# Designing a minibinder for an acyl carrier protein

The target is an acyl carrier protein from Actinomycetes.

Target sequence: MSGPLVAPGREDVIALLAQQGECAPEDVGERIDSLQLAWLVHAVEERYGVRLDLDDDALEAMDSVAGAVDVLERALAAVPPGGSGS

Starting binder: SEEEEREIYELLEELREELSEYVDPEEVEEIYERVKSMLEGQGLKDVEKFRDFLRKVLRIVLAFR

Co-folded model of the target and the binder:
């Protein structure tokens, strides 16, 4: 581990989707459509400064908020510590 | 810059054209408008980052179809 990277939790995923939808977090549904998913992946890559290399199976599992949290946690844990930033 | 903004909107039009080959016209327009709103609302000003974002949009939309 190169640093204290905390994978986004359920509340973080909901917040990112609410930001994209310009709605309250309470209005974010459990299902994630294709465009919400693209936005979520983009936003996580920007926040963490990484590239997520998700295959089709991973993307299919991210059709819900719960699935997205699980996949992102695993994907971020798998990112090589190639650049320390220091 | 005006050149980067022009390139960004050209990329958005390319997305519309590519989606039209695979997705119903009504859905293409919905996706186009949502992406355009994201661009204008989030201030995506980096051509390369926007290109990467659009590649994700295209890949993911087609993966679910």
């Amino acid at each position: 581990m190169s640093g204290p990277l905390v994978a986004p939790g359920r509340e973080d995923v909901i917040a990112l989707l609410a930001q994209q939808g310009e709605c309250a977090p309470e209005d974010v549904g459990e299902r994630i459509d294709s465009l919400q998913l693209a936005w979520l992946v983009h936003a996580v890559e920007e926040r963490y400064g990484v590239r997520l290399d998700l295959d089709d199976d991973a993307l299919e599992a991210m059709d819900s908020v719960a699935g997205a949290v699980d996949v992102l946690e695993r994907a971020l844990a798998a990112v090589p510590p190639g650049g320390s930033g220091s | 810059s005006e050149e980067e903004e022009r390139e960004i909107y050209e990329l958005l039009e390319e997305l519309r054209e590519e989606l039209s080959e695979y997705v119903d016209p009504e859905e293409v327009e919905e996706i186009y408008e949502r992406v355009k709103s994201m661009l204008e609302g989030q201030g995506l000003k980096d051509v390369e980052k926007f290109r990467d974002f659009l590649r994700k949009v295209l890949r993911i939309v087609l993966a679910f179809r």

All structures and binding outcomes here are computed predictions, not laboratory measurements.

## The binder's loop and the end of helix 3

Q: Binder I31 in helix 2 grazes target L35, while loop residue Q42 hydrogen-bonds to target Q19 and rests on W39. Are I31F and Q42H tolerated together without loss of predicted affinity?

A: No, predicted affinity drops, so the starting binder remains the reference, meaning the best design so far. F31 packs against target L35, but H42 has no lasting contact, and binder V35 and V57 leave L35. Either substitution could be responsible.

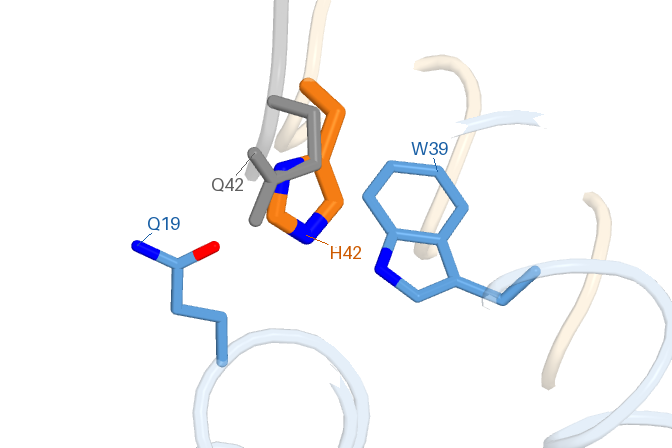
Q42H beside target Q19 and W39, with the old side chain gray, the new one orange and target residues blue. Only one of the repeated predictions is pictured each time, with dashes for its possible hydrogen bonds; the text goes by what most predictions agree on, which may be fewer bonds.

Q: Binder L44 in the loop brushes target H42, and F64 in helix 3 covers target S34, L37, L59 and E60. Suppose L44G and F64E are introduced. What happens to binding?

A: It is predicted to weaken. G44 makes no stable contact, and E64 trades the ring's packing for a hydrogen bond to target S34. Both remove nonpolar surface, and glutamate may also sit poorly near the target's acidic E60.

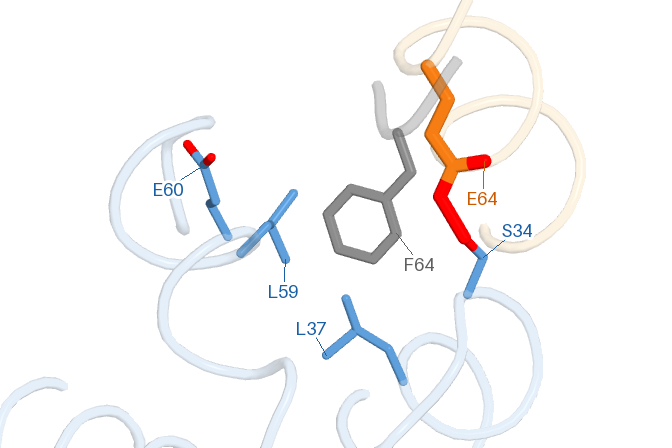
F64E with target S34, L37, L59 and E60.

Q: Binder A63 in helix 3 just reaches target D56. Is it correct to say that A63L outperforms the reference?

A: Yes, it is predicted to bind better, and A63L is kept. Leucine lies against target D56, L59 and E60. It probably covers L59 and the carbon portions of the acidic side chains, which alanine is too short to do.

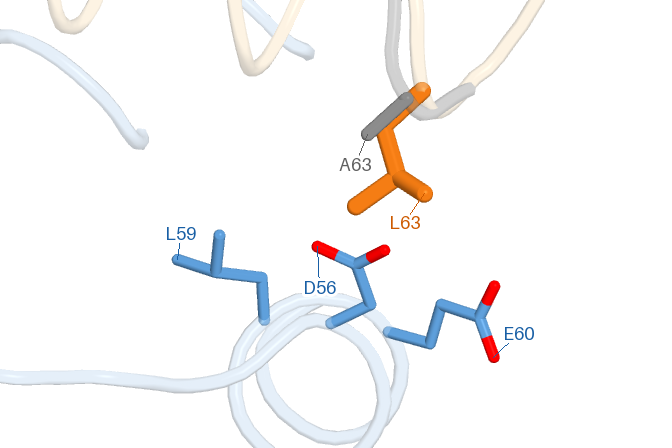
A63L with target D56, L59 and E60.

Q: Binder G43 in the loop has no lasting target contact. Does G43L leave binding better or worse?

A: Better, in the prediction, so G43L joins the reference. L43 settles against target Q19 and W39, while binder Q42 gives up both contacts. Burying leucine against the tryptophan ring plausibly outweighs the lost hydrogen bond.

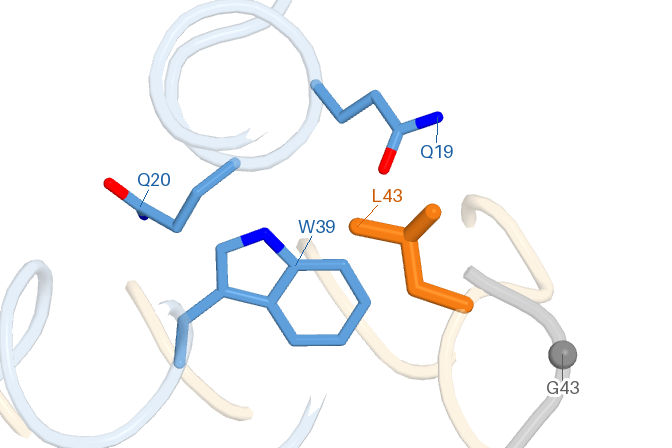
G43L with target Q19, Q20 and W39.

## The middle of helix 3 and the flanking salt bridges

Q: Binder R59 in helix 3 forms a salt bridge with target D56 and a hydrogen bond to the backbone of target L54. I need a binder at least as good as the reference. Does R59L clear that bar?

A: No, its predicted binding falls short. Leucine can make neither polar interaction and finds no steady packing in exchange, which likely explains the loss.

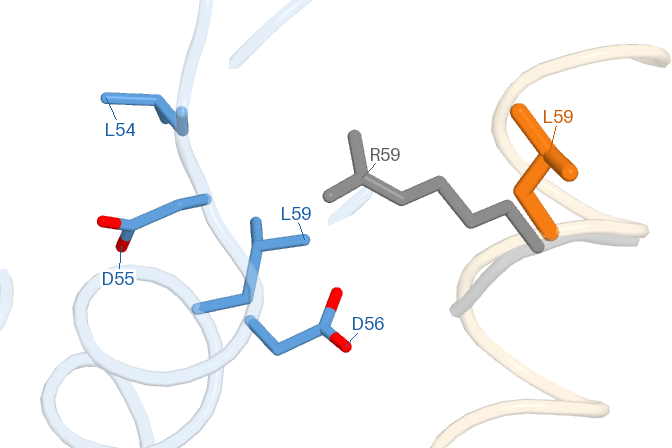
R59L with target L54, D55, D56 and L59.

Q: Binder V57 in helix 3 sits against target L35 and A38. Is V57A tolerated?

A: No, computed affinity falls sharply. Alanine only skims those residues, probably leaving a gap in the nonpolar center of the interface. Added contacts from binder V61 and F64 do not compensate.

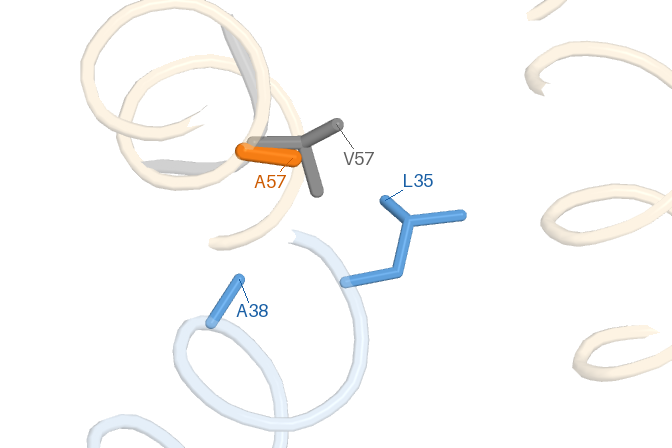
V57A with target L35 and A38.

Q: Binder F53 in helix 3 nestles against target A38, W39 and H42. Suppose F53L is introduced. What happens?

A: Binding is expected to weaken greatly. Of those partners, leucine keeps only H42, and binder L44 also loses target W39. The broad aromatic ring seems to fill a space that leucine cannot.

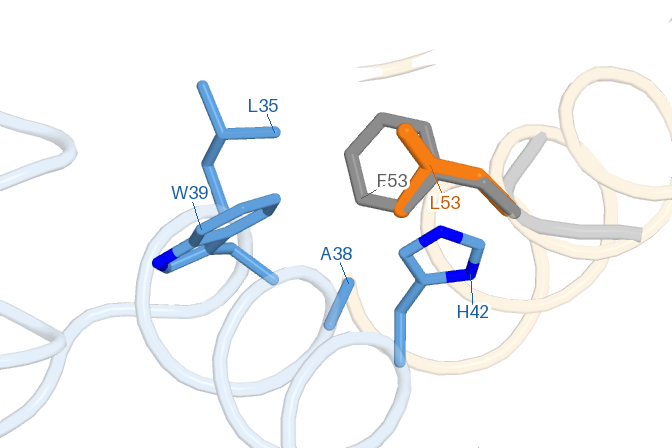
F53L with target L35, A38, W39 and H42.

Q: Back at binder V57, which contacts target L35 and A38, is it correct to say that V57I outperforms the reference?

A: No, predicted performance is on par, and valine stays. Isoleucine holds target L35 but loses A38, while binder R59 and F64 gain contact with target L59. Given the alanine result, this position appears to need at least valine's bulk, with no benefit from slightly more.

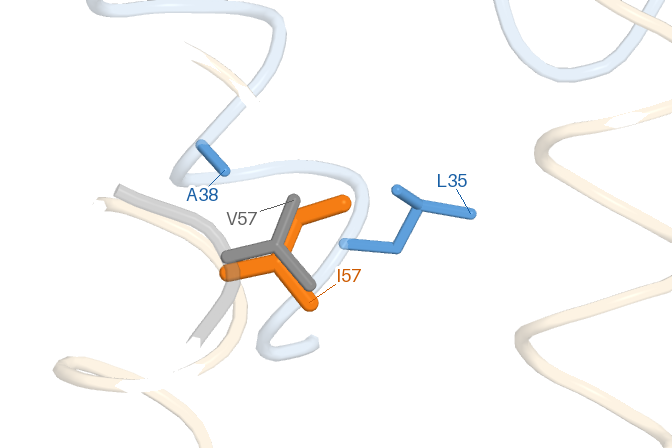
V57I with target L35 and A38.

Q: Binder R34 in helix 2 pairs with target D33 and leans on L35, while K49 in helix 3 packs and pairs with target E46. Do R34W and K49N leave binding better or worse?

A: Far worse, by prediction. W34 touches target Q20, L35 and W39, and N49 hydrogen-bonds to E46, but both salt bridges vanish. Binder V35, L44 and V57 also lose packing. Lost charge pairing and disruption by the bulky tryptophan are both plausible causes.

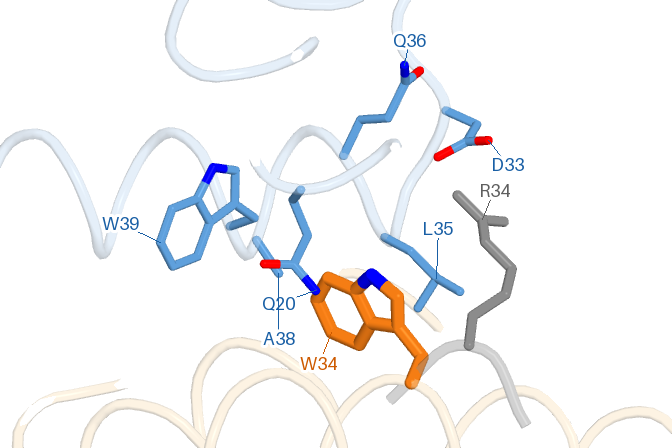
R34W with nearby target residues, including Q20, D33, L35 and W39.

Q: Binder L43 rests on target Q19 and W39, and F53 on target A38, W39 and H42. Does a variant with L43Y and F53Y at least match the reference?

A: No, its modelled binding falls far short. Y43 has no persistent contact, whereas Y53 retains the same partners. The cost may come from lost loop packing, from burying the Y53 hydroxyl, or from both.

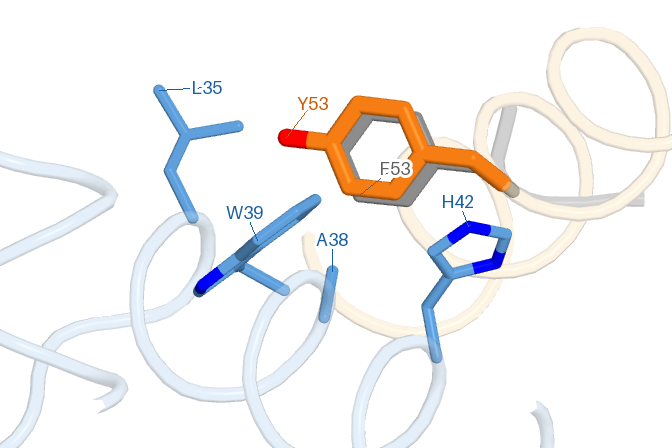
F53Y with target L35, A38, W39 and H42.

Q: Binder I60 in helix 3 contacts target S34, L37, A38 and L59. Is I60V tolerated without loss of predicted affinity?

A: Yes, predicted affinity is about unchanged, though the reference retains isoleucine. Valine keeps target S34 and L37, suggesting that the extra reach to A38 and L59 adds little.

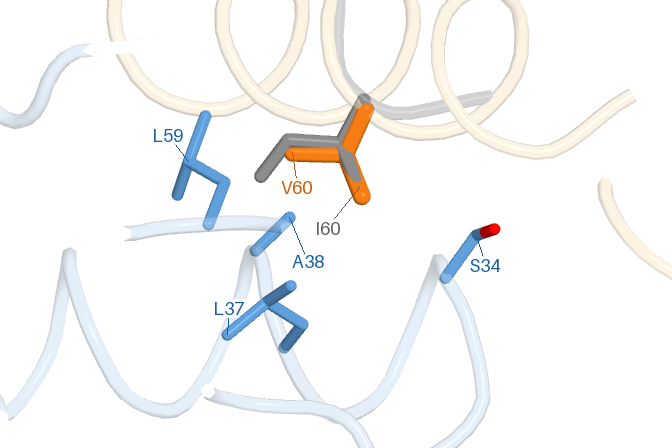
I60V with target S34, L37, A38 and L59.

## The rim of the interface

Q: Binder G41 at the end of helix 2 grazes target E22, and F64 now lies on target S34, L37 and E60. Suppose G41R and F64L are introduced. How does binding respond?

A: It is predicted to improve, and both substitutions are carried forward. R41 hydrogen-bonds to the backbone of target Q19 and Q20 and lies against E22. L64 keeps only target E60, while binder V61 picks up S34. The arginine's contacts or an easier fit at the end of helix 3 could help, but this trial cannot separate them.

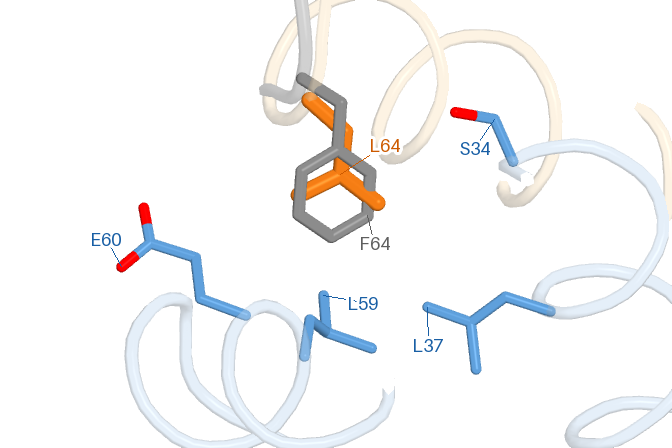
F64L with target S34, L37, L59 and E60.

Q: Binder D24, in an earlier loop, and S37, in helix 2, make no regular target contact. Is it correct that D24S with S37N outperforms the reference?

A: No, computed binding is comparable, and neither is kept. S24 stays out of contact and N37 merely brushes target E22, probably too lightly to matter.

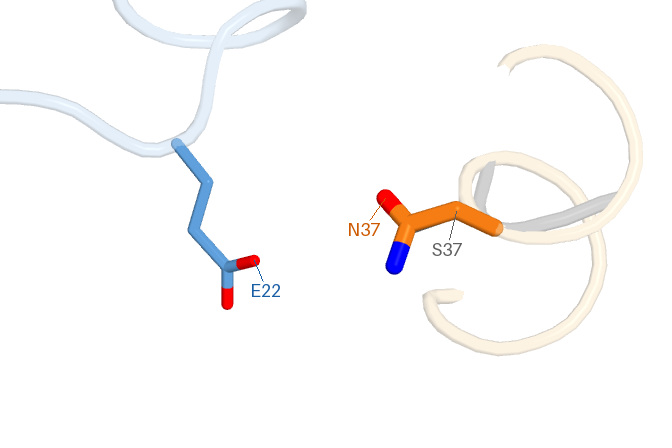
S37N with target E22.

Q: Binder I31 lightly touches target L35, and L44 now sits against target W39 and H42. Do I31V and L44I leave binding better or worse?

A: Neither; predicted binding looks about equal, so the reference stands. Both new residues keep the old contacts, and binder M38 adds one with target L35. These conservative substitutions apparently preserve the nonpolar fit.

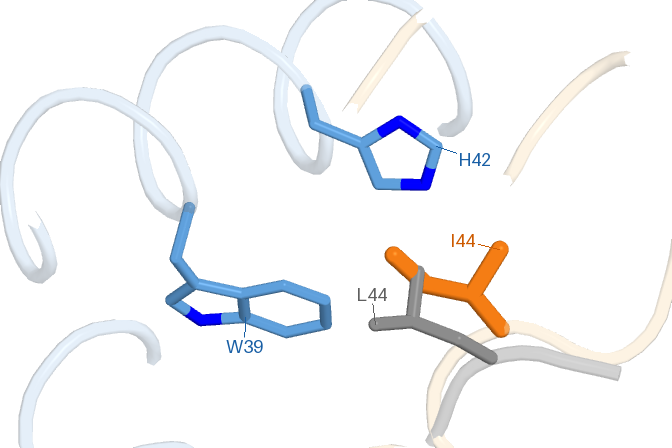
L44I with target W39 and H42.

Q: Early in helix 3, binder V47 has no steady target partner, while K49 packs against target E46 and forms a salt bridge with it. I need to at least equal the reference. Does V47P with K49V clear that bar?

A: Yes, it matches the reference in the prediction, without replacing it. P47 stays off the target, and V49 only skims target H42 and E46. This salt bridge thus seems dispensable, which hints that R34W contributed to the earlier loss with K49N.

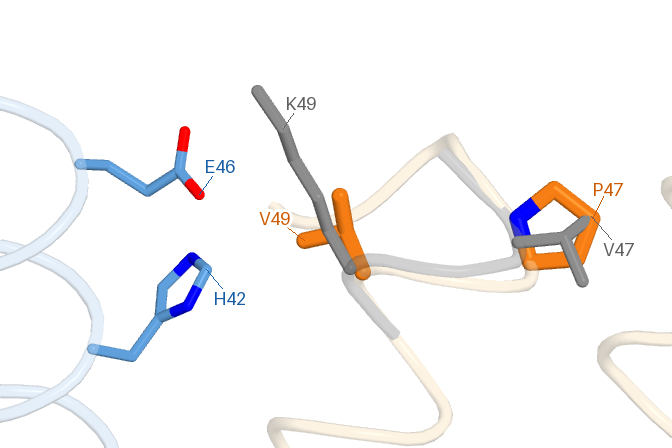
K49V and V47P with target H42 and E46.

Q: Binder E40 in helix 2 does not engage the target. Is E40K tolerated?

A: Yes, with computed affinity essentially unchanged, and it is not adopted. Lysine finds no partner either. Positive charge seems to offer little at this distance, even against an acidic target.

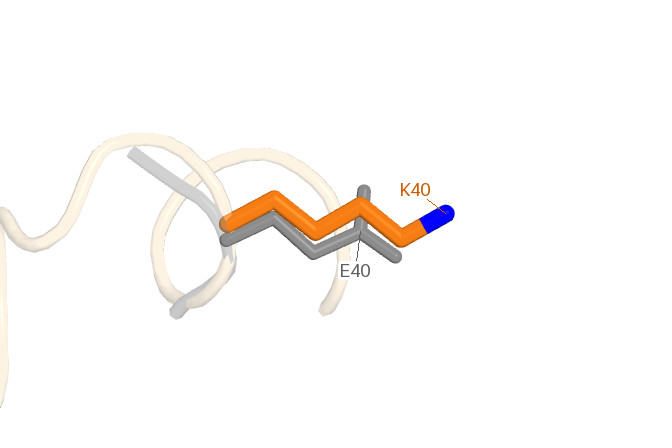
E40K, with no target residue close enough to be drawn.

Q: Binder R41 hydrogen-bonds to the backbone of target Q19 and Q20 and touches E22, while loop residue K45 has no stable contact. What happens if R41A and K45R are introduced?

A: Little change in binding is predicted, and the reference stays. A41 still touches target E22 but loses the hydrogen bonds, R45 finds no partner, and binder K56 sits near the like-charged target R51. The hydrogen bonds appear unnecessary, so the earlier gain may owe more to replacing glycine or to F64L.

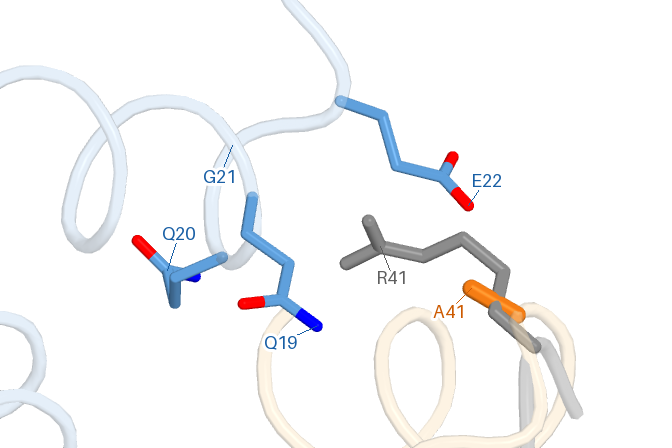
R41A with target Q19, Q20, G21 and E22.

## Along the target helix bearing W39 and H42

Q: Binder L44 rests on target W39 and H42. Is it correct to say that L44I alone outperforms the reference?

A: No, modelled binding is on par, and leucine stays. Isoleucine keeps both contacts, and binder M38 again gains target L35. Either branched side chain seems to serve here.

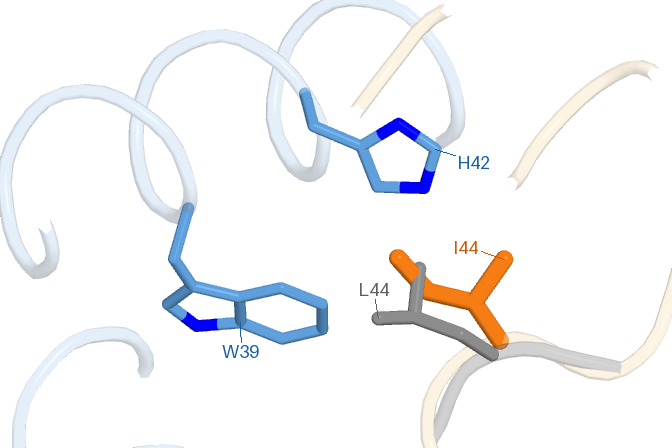
L44I beside target W39 and H42.

Q: Binder F53 contacts target A38, W39 and H42, and I60 contacts target S34, L37, A38 and L59. Do F53N and I60Y leave binding better or worse?

A: Much worse, the prediction says, and neither is kept. The binder shifts on the target: N53 hydrogen-bonds to target E45, Y60 lies on D56, L59 and E60, and binder F50 and L54 move onto target A38. Losing the ring at 53 and adding bulk at 60 may each disrupt the original fit.

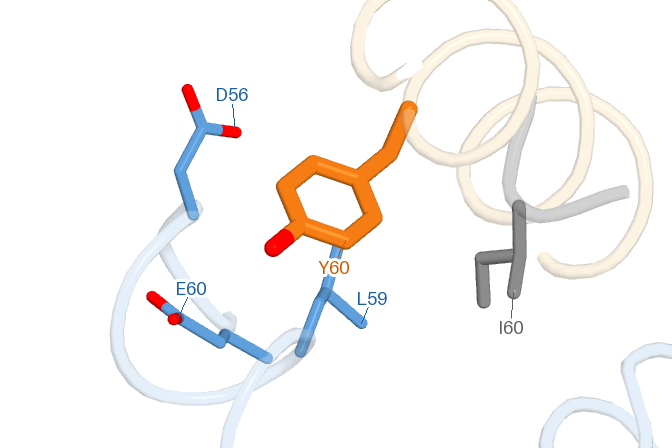
I60Y with target D56, L59 and E60, with the old binder laid onto the new pose.

## The whole interface

The best design carries G41R, G43L, A63L and F64L, and is predicted to bind far better than the start, with a confidently modelled interface.

Final binder: SEEEEREIYELLEELREELSEYVDPEEVEEIYERVKSMLERQLLKDVEKFRDFLRKVLRIVLLLR

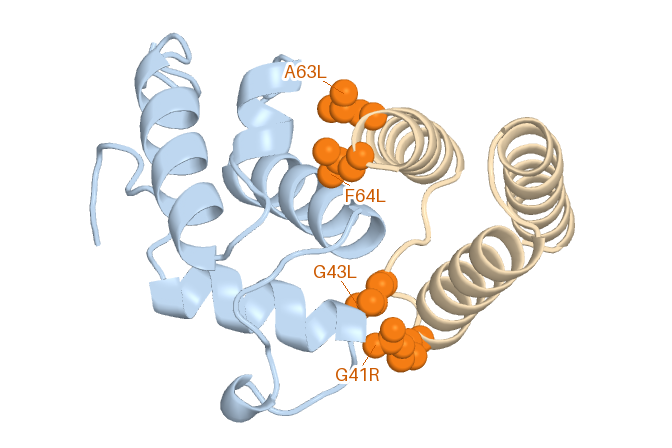
The final complex, with the target pale blue, the binder pale orange and side chains that differ from the start as orange spheres.

The predictions favor a nonpolar core laid against target L35, L37, A38, W39 and H42. On the binder, that means phenylalanine at 53 and valine or isoleucine at 57 and 60. Leucine at 43 extends the packing to target Q19 and W39, beside leucine or isoleucine at 44. At the other end, leucine at 63 covers target D56, L59 and E60. Binder R41 and L64 are favored as a pair, although the arginine's hydrogen bonds seem optional.

Around this core, the predictions favor keeping binder R59 opposite target D56 and, less certainly, R34 opposite D33. Binder K56 pairs with target E45 but is untested, while the K49 salt bridge appears expendable.

They argue against shrinking binder positions 53 or 57, or replacing R59 with leucine. Histidine at 42, tryptophan at 34, glutamate at 64 and tyrosine at 43, 53 or 60 also call for caution, though each is tried only alongside another substitution. Changes at positions that stay out of contact do little for predicted binding.